The starting design was a 70-residue helical minibinder that lay with its first helix along a phosphoesterase from a Spirochaetota bacterium, while its second helix reached a single target arginine. The structures and binding effects described here were all computed, not measured.

Target sequence: MKVLVVSDSHGNIQKLKNIIETEKSFDYLIHCGDGINDLIHVVIPRDVPVITVCGNIDRARGIVGKTWLVETIGGYTFFITHGDEFGAHHDITGVWSEAKRLGCDIACFGHTHKAMNEQTSPYMFNPGAAQSGMYGVINISNNLMCQLKRV

Starting binder sequence: SDELLAERFFNAIQIQAHWLGFDVRQQPSPAVEELHDAFTAAKEELDRLIDEGRPREAARAGREFLRQQQ

Modelled complex:
């Protein structure tokens, strides 16, 4: 099972298209916020669930939606948030603590534009900014294998 | 193109349906469940129309559904 993870696309539709084209096939798409409307301008296979959360810029633009979610994907529990409401810009402890409180296996977040791939408990994963071509791939089998990638 | 526009409306509806599904799981109510059902049915209708090679009809249906939800 393959999960494509993006965040902070900030209107760079072409980078999102390049990411999707590079990975070709995937089972889930996660967008961790700040540019969630960019997804409606790209072609995503209709059998691929698209999971999004609103970031601080999305909310500033008047988008009303979820700021965090808990999803079960491939038997693992994902805490998905932009991270801004948990103070991620200077300290990931807020995101980590909330994921742990909710009993999640992994936190996927954005906001910082700084990629992170820390195999802690819960796992801490930030794909970096799609605006600059950074993204993540999570392969789920008997474990989680998280990769940071760039286009 | 009509295909691209239909895909865009499908994506917009799918995202909202997913958020509503999360709401149903957290705090179900008849109103939230009814809204989730409506978005799910709209998503399925667009998927069917696109699969049948009717993207112009899918795009029109998607646009009208989203306008009604404003």
């Amino acid at each position: 099972m393959k999960v494509l993870v993006v965040s902070d696309s900030h209107g760079n539709i072409q980078k999102l298209k390049n990411i999707i084209e590079t990975e070709k096939s995937f089972d889930y798409l996660i967008h961790c916020g700040d540019g969630i409307n960019d997804l409606i301008h790209v072609v995503i296979p209709r059998d691929v669930p698209v999971i999004t959360v609103c970031g601080n810029i999305d909310r500033a633009r008047g988008i009303v939606g979820k700021t965090w979610l808990v999803e079960t994907i491939g038997g693992y529990t994902f805490f998905i948030t932009h991270g801004d409401e948990f103070g991620a810009h200077h300290d990931i402890t807020g995101v980590w603590s909330e994921a742990k409180r909710l009993g999640c296996d992994i936190a996927c977040f954005g906001h910082t534009h700084k990629a992170m791939n820390e195999q802690t408990s819960p796992y801490m994963f930030n794909p970096g900014a799609a605006q600059s071509g950074m993204y993540g791939v999570i392969n789920i089998s008997n474990n989680l294998m998280c990769q940071l990638k760039r286009v | 193109s009509d295909e691209l526009l239909a895909e865009r409306f499908f994506n917009a509806i799918q995202i909202q349906a997913h958020w509503l599904g999360f709401d149903v799981r957290q705090q179900p109510s008849p109103a939230v469940e009814e809204l989730h059902d409506a978005f799910t049915a709209a998503k399925e209708e667009l998927d069917r129309l696109i699969d049948e090679g009717r993207p112009r009809e899918a795009a029109r249906a998607g646009r009208e559904f989203l306008r009604q939800q404003q």

On the binder's first helix, R8 rested against target I40, Q14 and I15 met the strand at target V50, and W19 and F22 covered a largely hydrophobic surface that included target L69. Binder E7, F10, D47, I50 and D51 gathered around target R46. All mutations below are in the binder.

## Design 1: A12P + Q14E + F22Q

The calculation strongly disfavored A12P + Q14E + F22Q. No reliable pose emerged. Proline tends to disrupt helices, glutamate cannot donate the hydrogen bond that glutamine can, and F22 had covered target K66, W68, L69 and V70. Any of these changes could have been responsible.

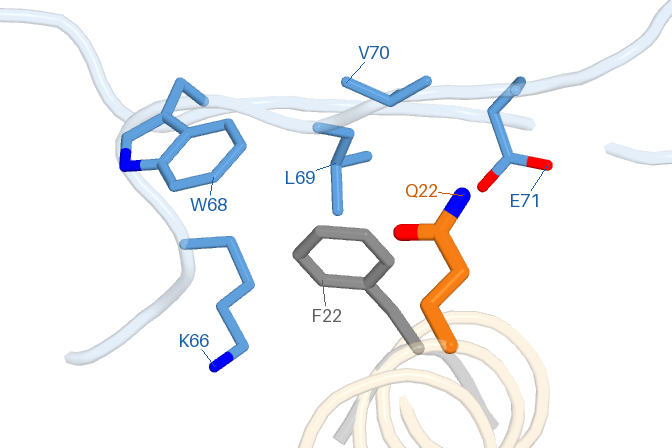
F22Q overlaid on the earlier pose near target K66, W68, L69 and V70, with the old side chain gray, the new one orange and target residues blue. Each close-up shows one of several predicted models, with close polar atoms joined by dashes; the discussion ignores those that don't recur across predictions.

## Design 2: F22N + D47L

F22N + D47L was also strongly disfavored, leaving the binder's placement uncertain. The pair removed both the aromatic ring at position 22 and the second helix's D47 salt bridge to target R46, so their costs could not be separated.

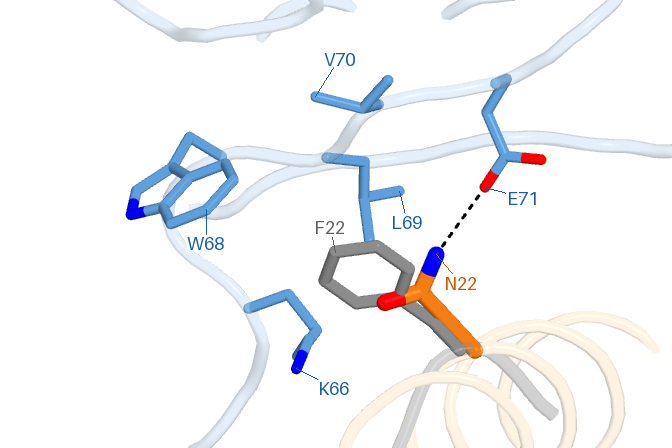
F22N beside target K66, W68, L69 and V70.

## Design 3: R8Y

With R8Y alone, the calculation came out heavily against the design. Arginine had leaned on target I40, but the tyrosine variant gave no dependable pose from which to read a cause. The starting design remained the running best.

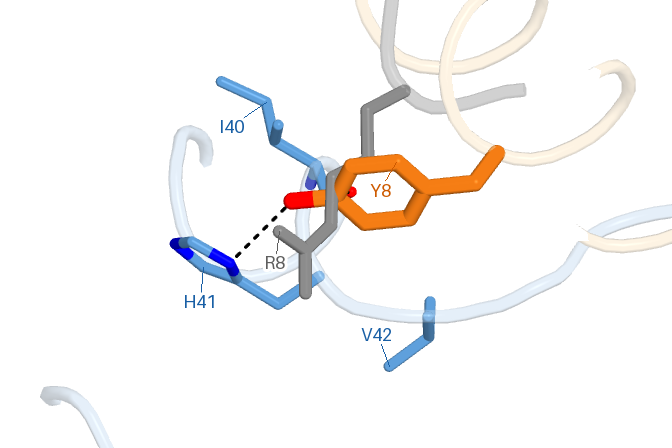
R8Y near target I40, H41 and V42.

## Design 4: Q14R

Q14R was favored by the calculation and became the running best. Glutamine had hydrogen-bonded to the backbone of target V50, whereas arginine reached the backbones of target I44, P45 and V48. Its long side chain ends in several hydrogen-bond donors, which probably suited the carbonyls of this loop. Binder N11 also gained contact with target I40, while E7 stopped packing against target R46.

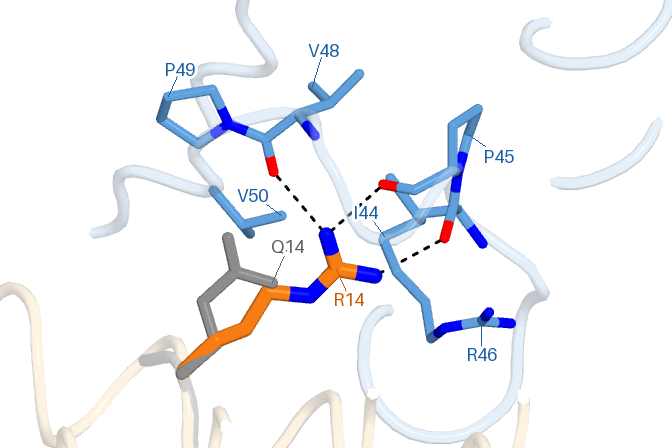
Q14R beside the target stretch from I44 to V50.

## Design 5: R8Y + H18Q + F22E

The calculation favored R8Y + H18Q + F22E, and all three were carried forward. Y8 lay against target H41 and V43, where arginine had by then been hydrogen-bonding to H41. Q18 traded histidine's contacts with target I51 and E71 for a hydrogen bond to the target V50 backbone. E22 touched target G65 and K66, giving up phenylalanine's wider hydrophobic footprint.

No single mutation could take the credit. Since R8Y had been costly in the starting design, its effect evidently depended on the surrounding sequence.

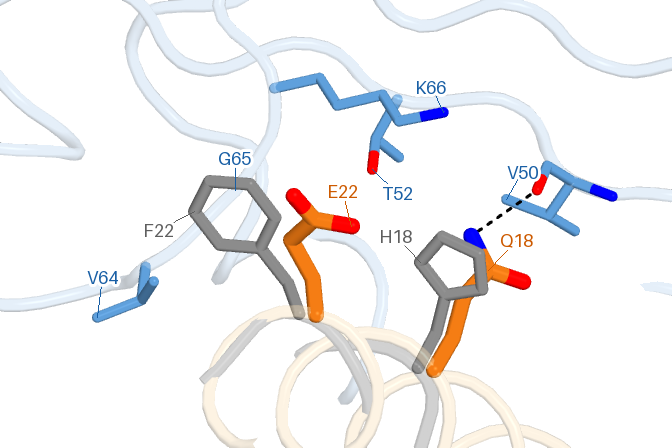
F22E and H18Q near target V50, T52 and K66, with the old binder overlaid on the new pose.

## Design 6: W19L

W19L was disfavored, and tryptophan stayed. It had packed against target I36, N37, I40 and I63 and hydrogen-bonded to T52, whereas leucine reached only G65. Binder Y8 and N11 gained contact with target I40, apparently too little compensation for leaving the I36 patch in this pose.

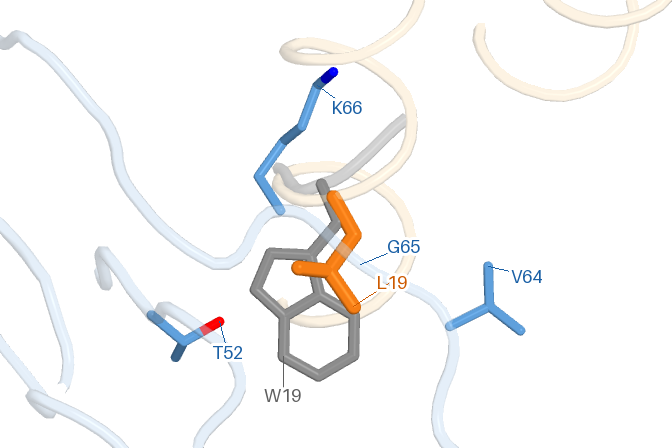
W19L near target T52, V64, G65 and K66, with the old binder overlaid on the new pose.

## Design 7: A12S

The calculation was indifferent to A12S, which was not kept. Serine sat against target I40 as alanine had, suggesting that another small side chain fitted but added little.

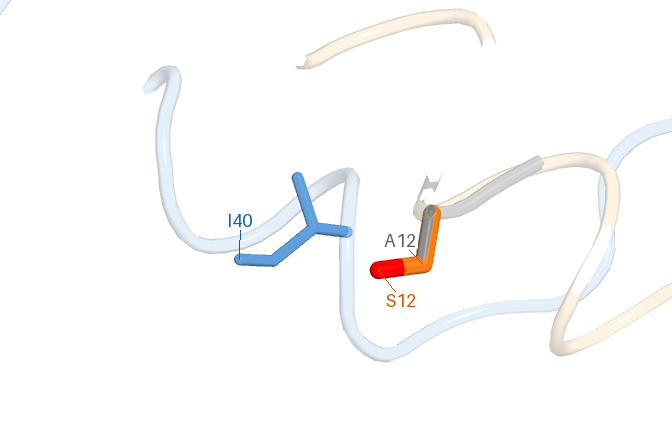
A12S against target I40.

## Design 8: A12E + R14K + D47E

A12E + R14K + D47E was strongly disfavored and yielded no trustworthy pose. It put a larger, charged residue beside target I40, replaced arginine's branched hydrogen-bonding tip with a single amine, and lengthened a salt-bridge partner of target R46. Even conservative swaps can upset geometry, but none was isolated here.

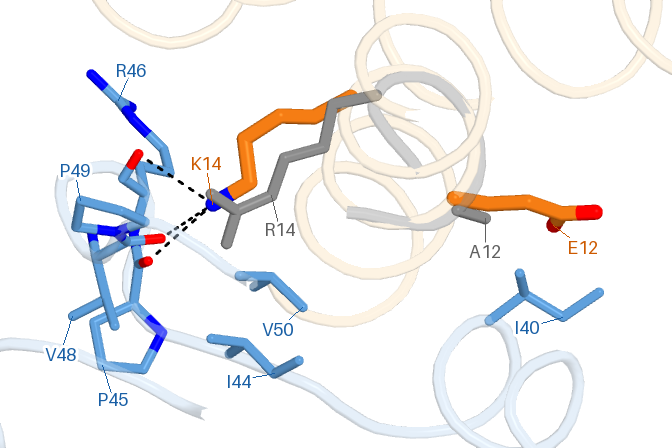
R14K and A12E near target I40 and the stretch from I44 to V50.

## Design 9: D47N

D47N was neither favored nor disfavored, so aspartate remained. Hydrogen bonds to target R46 replaced the salt bridge, implying that this position did not strictly need a charge.

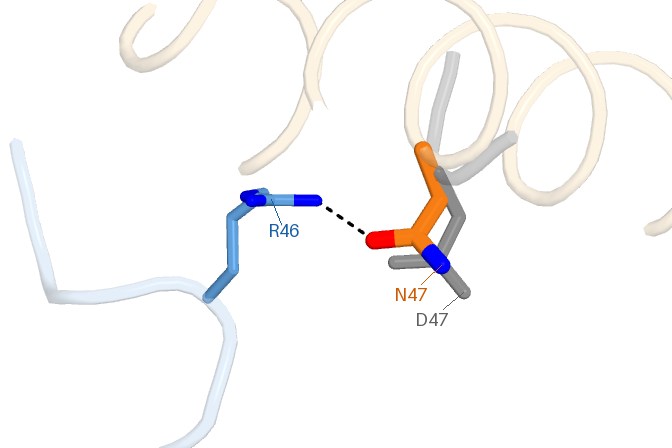
D47N beside target R46.

## Design 10: D51W

The calculation weighed heavily against D51W. Aspartate on the second helix had formed a salt bridge with target R46, which tryptophan only grazed. Binder E7 also lost its hydrogen bond to that residue's backbone, and I15 left target V50. Losing the charge, adding bulk, or both may have unsettled the interface.

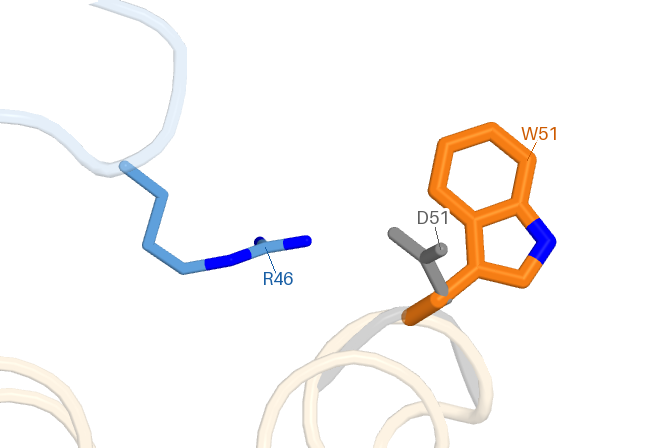
D51W beside target R46.

## Design 11: F10H + D23E

F10H + D23E was favored and gave a new running best. H10 lay against target R46 as phenylalanine had, and E23 touched target V64 as aspartate had. These unchanged contacts did not explain the gain or show which mutation supplied it.

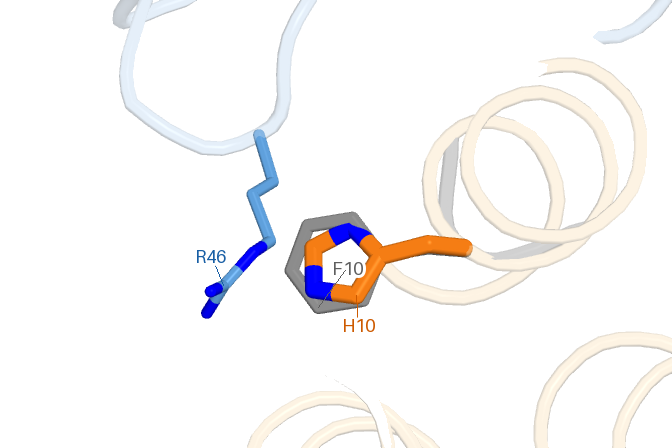
F10H against target R46.

## Design 12: W19L

Made on the updated running best, W19L was favored by the calculation and carried forward. Leucine gave up tryptophan's contact with target I40 and hydrogen bond to T52, but this time stayed on I36 and N37. Binder N11 gained hydrogen bonds to the backbones of target I40 and I44, while A12 and E22 lost some packing.

The smaller side chain may have let the helix settle against the target loop. Only F10H + D23E separated this design from design 6, so a rejected mutation can be worth revisiting after other changes.

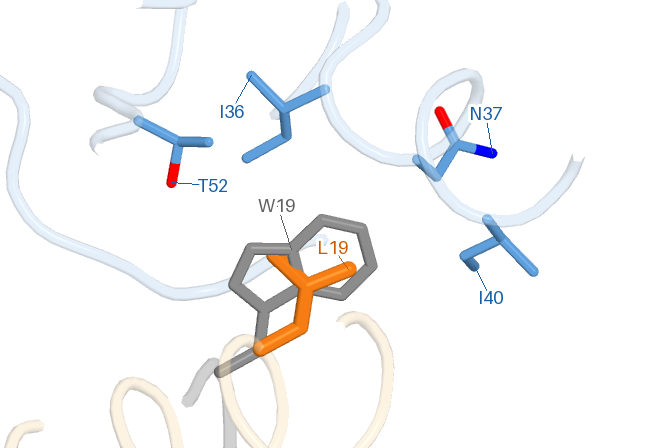
W19L among target I36, N37, I40 and T52.

## Design 13: Q18E

Q18E made no appreciable difference to the calculation and was not adopted. The hydrogen bond to the target V50 backbone disappeared, while binder E22 gained contact with target K66. Either the bond mattered little or the changes offset each other.

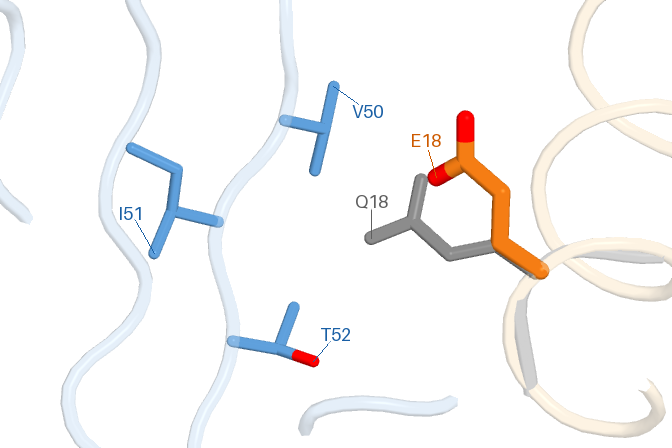
Q18E near target V50, I51 and T52.

## Design 14: N11M

The calculation strongly disfavored N11M. Asparagine had hydrogen-bonded to the backbones of target L39, I40, V42 and I44. Methionine packed in the same area without those bonds, and binder Q16 and L19 lost contacts with target I40 and N37, respectively. Despite its hydrophobic side chains, this part of the target seemed to need a polar partner for its backbone.

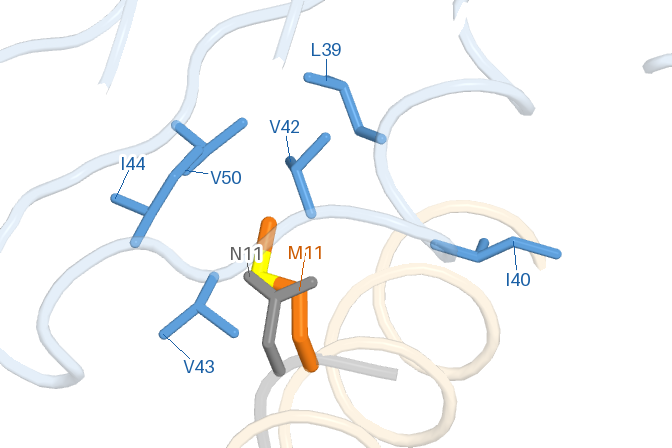
N11M among target L39, I40, V42, V43 and I44.

## Design 15: N11E

N11E, too, was strongly disfavored, with no convincing pose. Glutamate is polar, but it is longer than asparagine, negatively charged and unable to donate hydrogen bonds to carbonyls. Together with N11M, this pointed to a need for a compact amide.

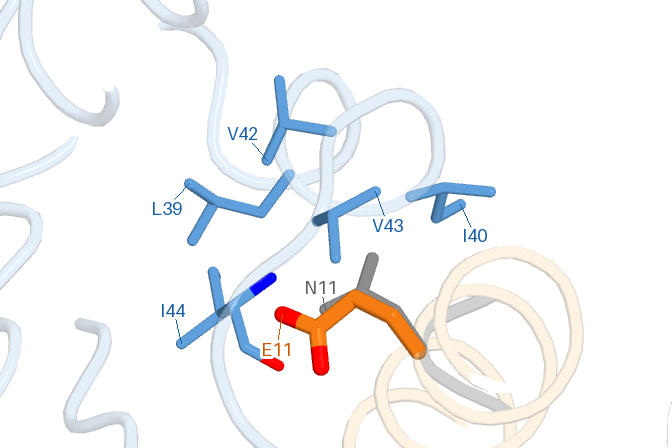
N11E overlaid on the earlier pose near target L39, I40, V42, V43 and I44.

## Design 16: Q26W

For Q26W the calculation showed no clear preference, and glutamine stayed. Tryptophan kept the contacts with target V64 and G65 and added K66, with which binder E22 now formed a salt bridge. Extra contacts at this edge did not translate into stronger predicted binding.

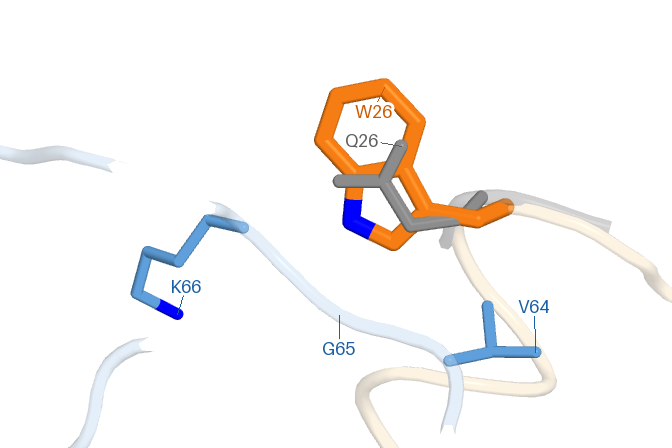
Q26W beside target V64, G65 and K66.

## Design 17: A12I

A12I was heavily disfavored by the calculation. Isoleucine pressed against target I40, which alanine now only brushed, and binder L19 lost contact with target N37. Given that serine had been tolerated, the branched side chain probably crowded a spot where the helix needed to lie close.

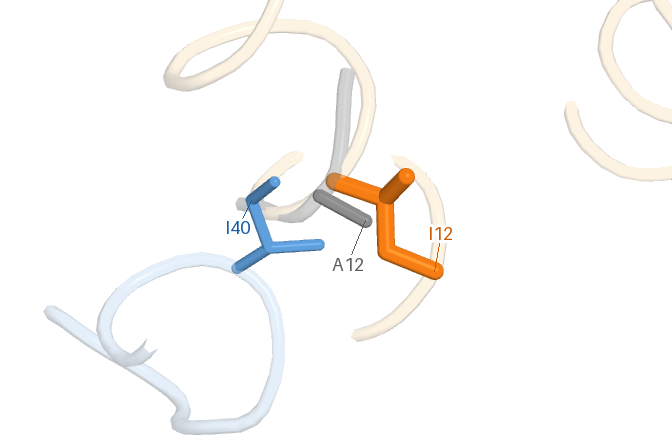
A12I against target I40.

## Design 18: Y8H

The calculation treated Y8H as roughly neutral, and tyrosine was retained. Histidine lost the packing against target H41 and scarcely reached V43, suggesting that these contacts contributed little at this stage.

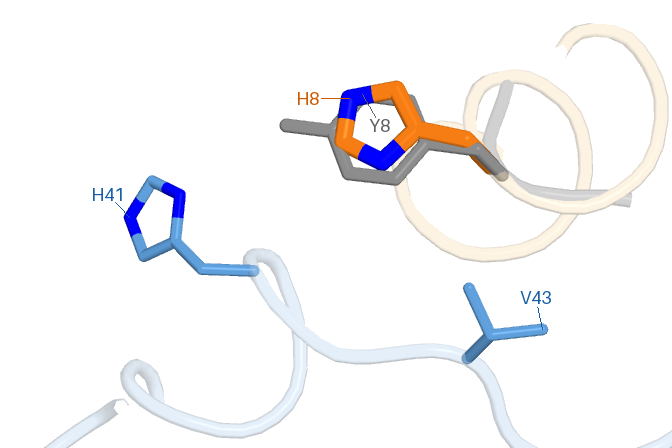
Y8H near target H41 and V43.

## Design 19: E23D + Q26K + I50N

E23D + Q26K + I50N was strongly disfavored, and its pose was unreliable. It shortened the residue touching target V64, placed a positive charge near target K66, and replaced the second helix's hydrophobic contact with target R46 by a polar side chain. Their individual effects remained unknown.

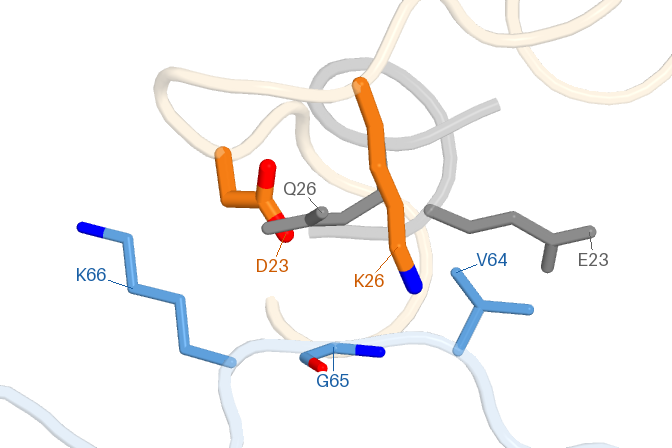
Q26K and E23D overlaid on the earlier pose near target V64, G65 and K66.

## What the predictions favor

The overall best was design 12, carrying R8Y + F10H + Q14R + H18Q + W19L + F22E + D23E. The calculation strongly favored it over the starting design and modelled its interface with confidence.

Final binder sequence: SDELLAEYFHNAIRIQAQLLGEEVRQQPSPAVEELHDAFTAAKEELDRLIDEGRPREAARAGREFLRQQQ

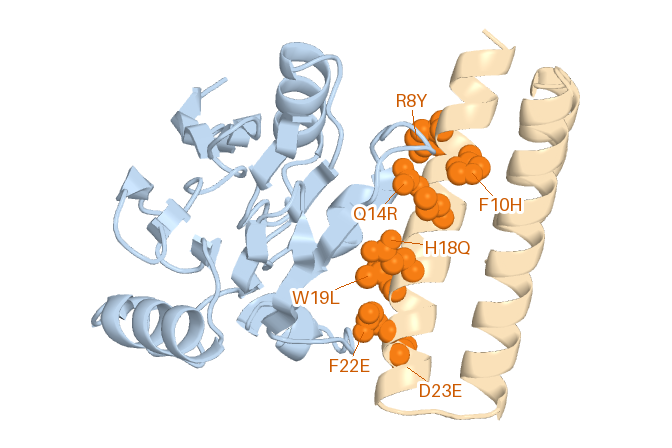
The final complex, with the target pale blue, the binder pale orange and side chains that differ from the start as orange spheres.

Above all, the predictions favored hydrogen bonds to the target backbone between L39 and V48, supplied by a compact amide at binder position 11 and arginine at 14. Beside them, binder I15 covered target L39, I40 and V50, and L19 sat on target I36 and N37, although leucine was preferred to tryptophan only in the later background. Target R46 was held by binder H10, I50 and the acidic D47 and D51, with asparagine an acceptable alternative at 47.

Binder positions 8, 18 and 26 tolerated the single substitutions tried late in the run, and added contacts near target K66 brought no predicted benefit by themselves. The changes to avoid, by these predictions, were a hydrophobic or acidic residue at binder position 11, tryptophan in place of the acid at 51, and bulk at 12, where a small side chain seemed to leave room for target I40.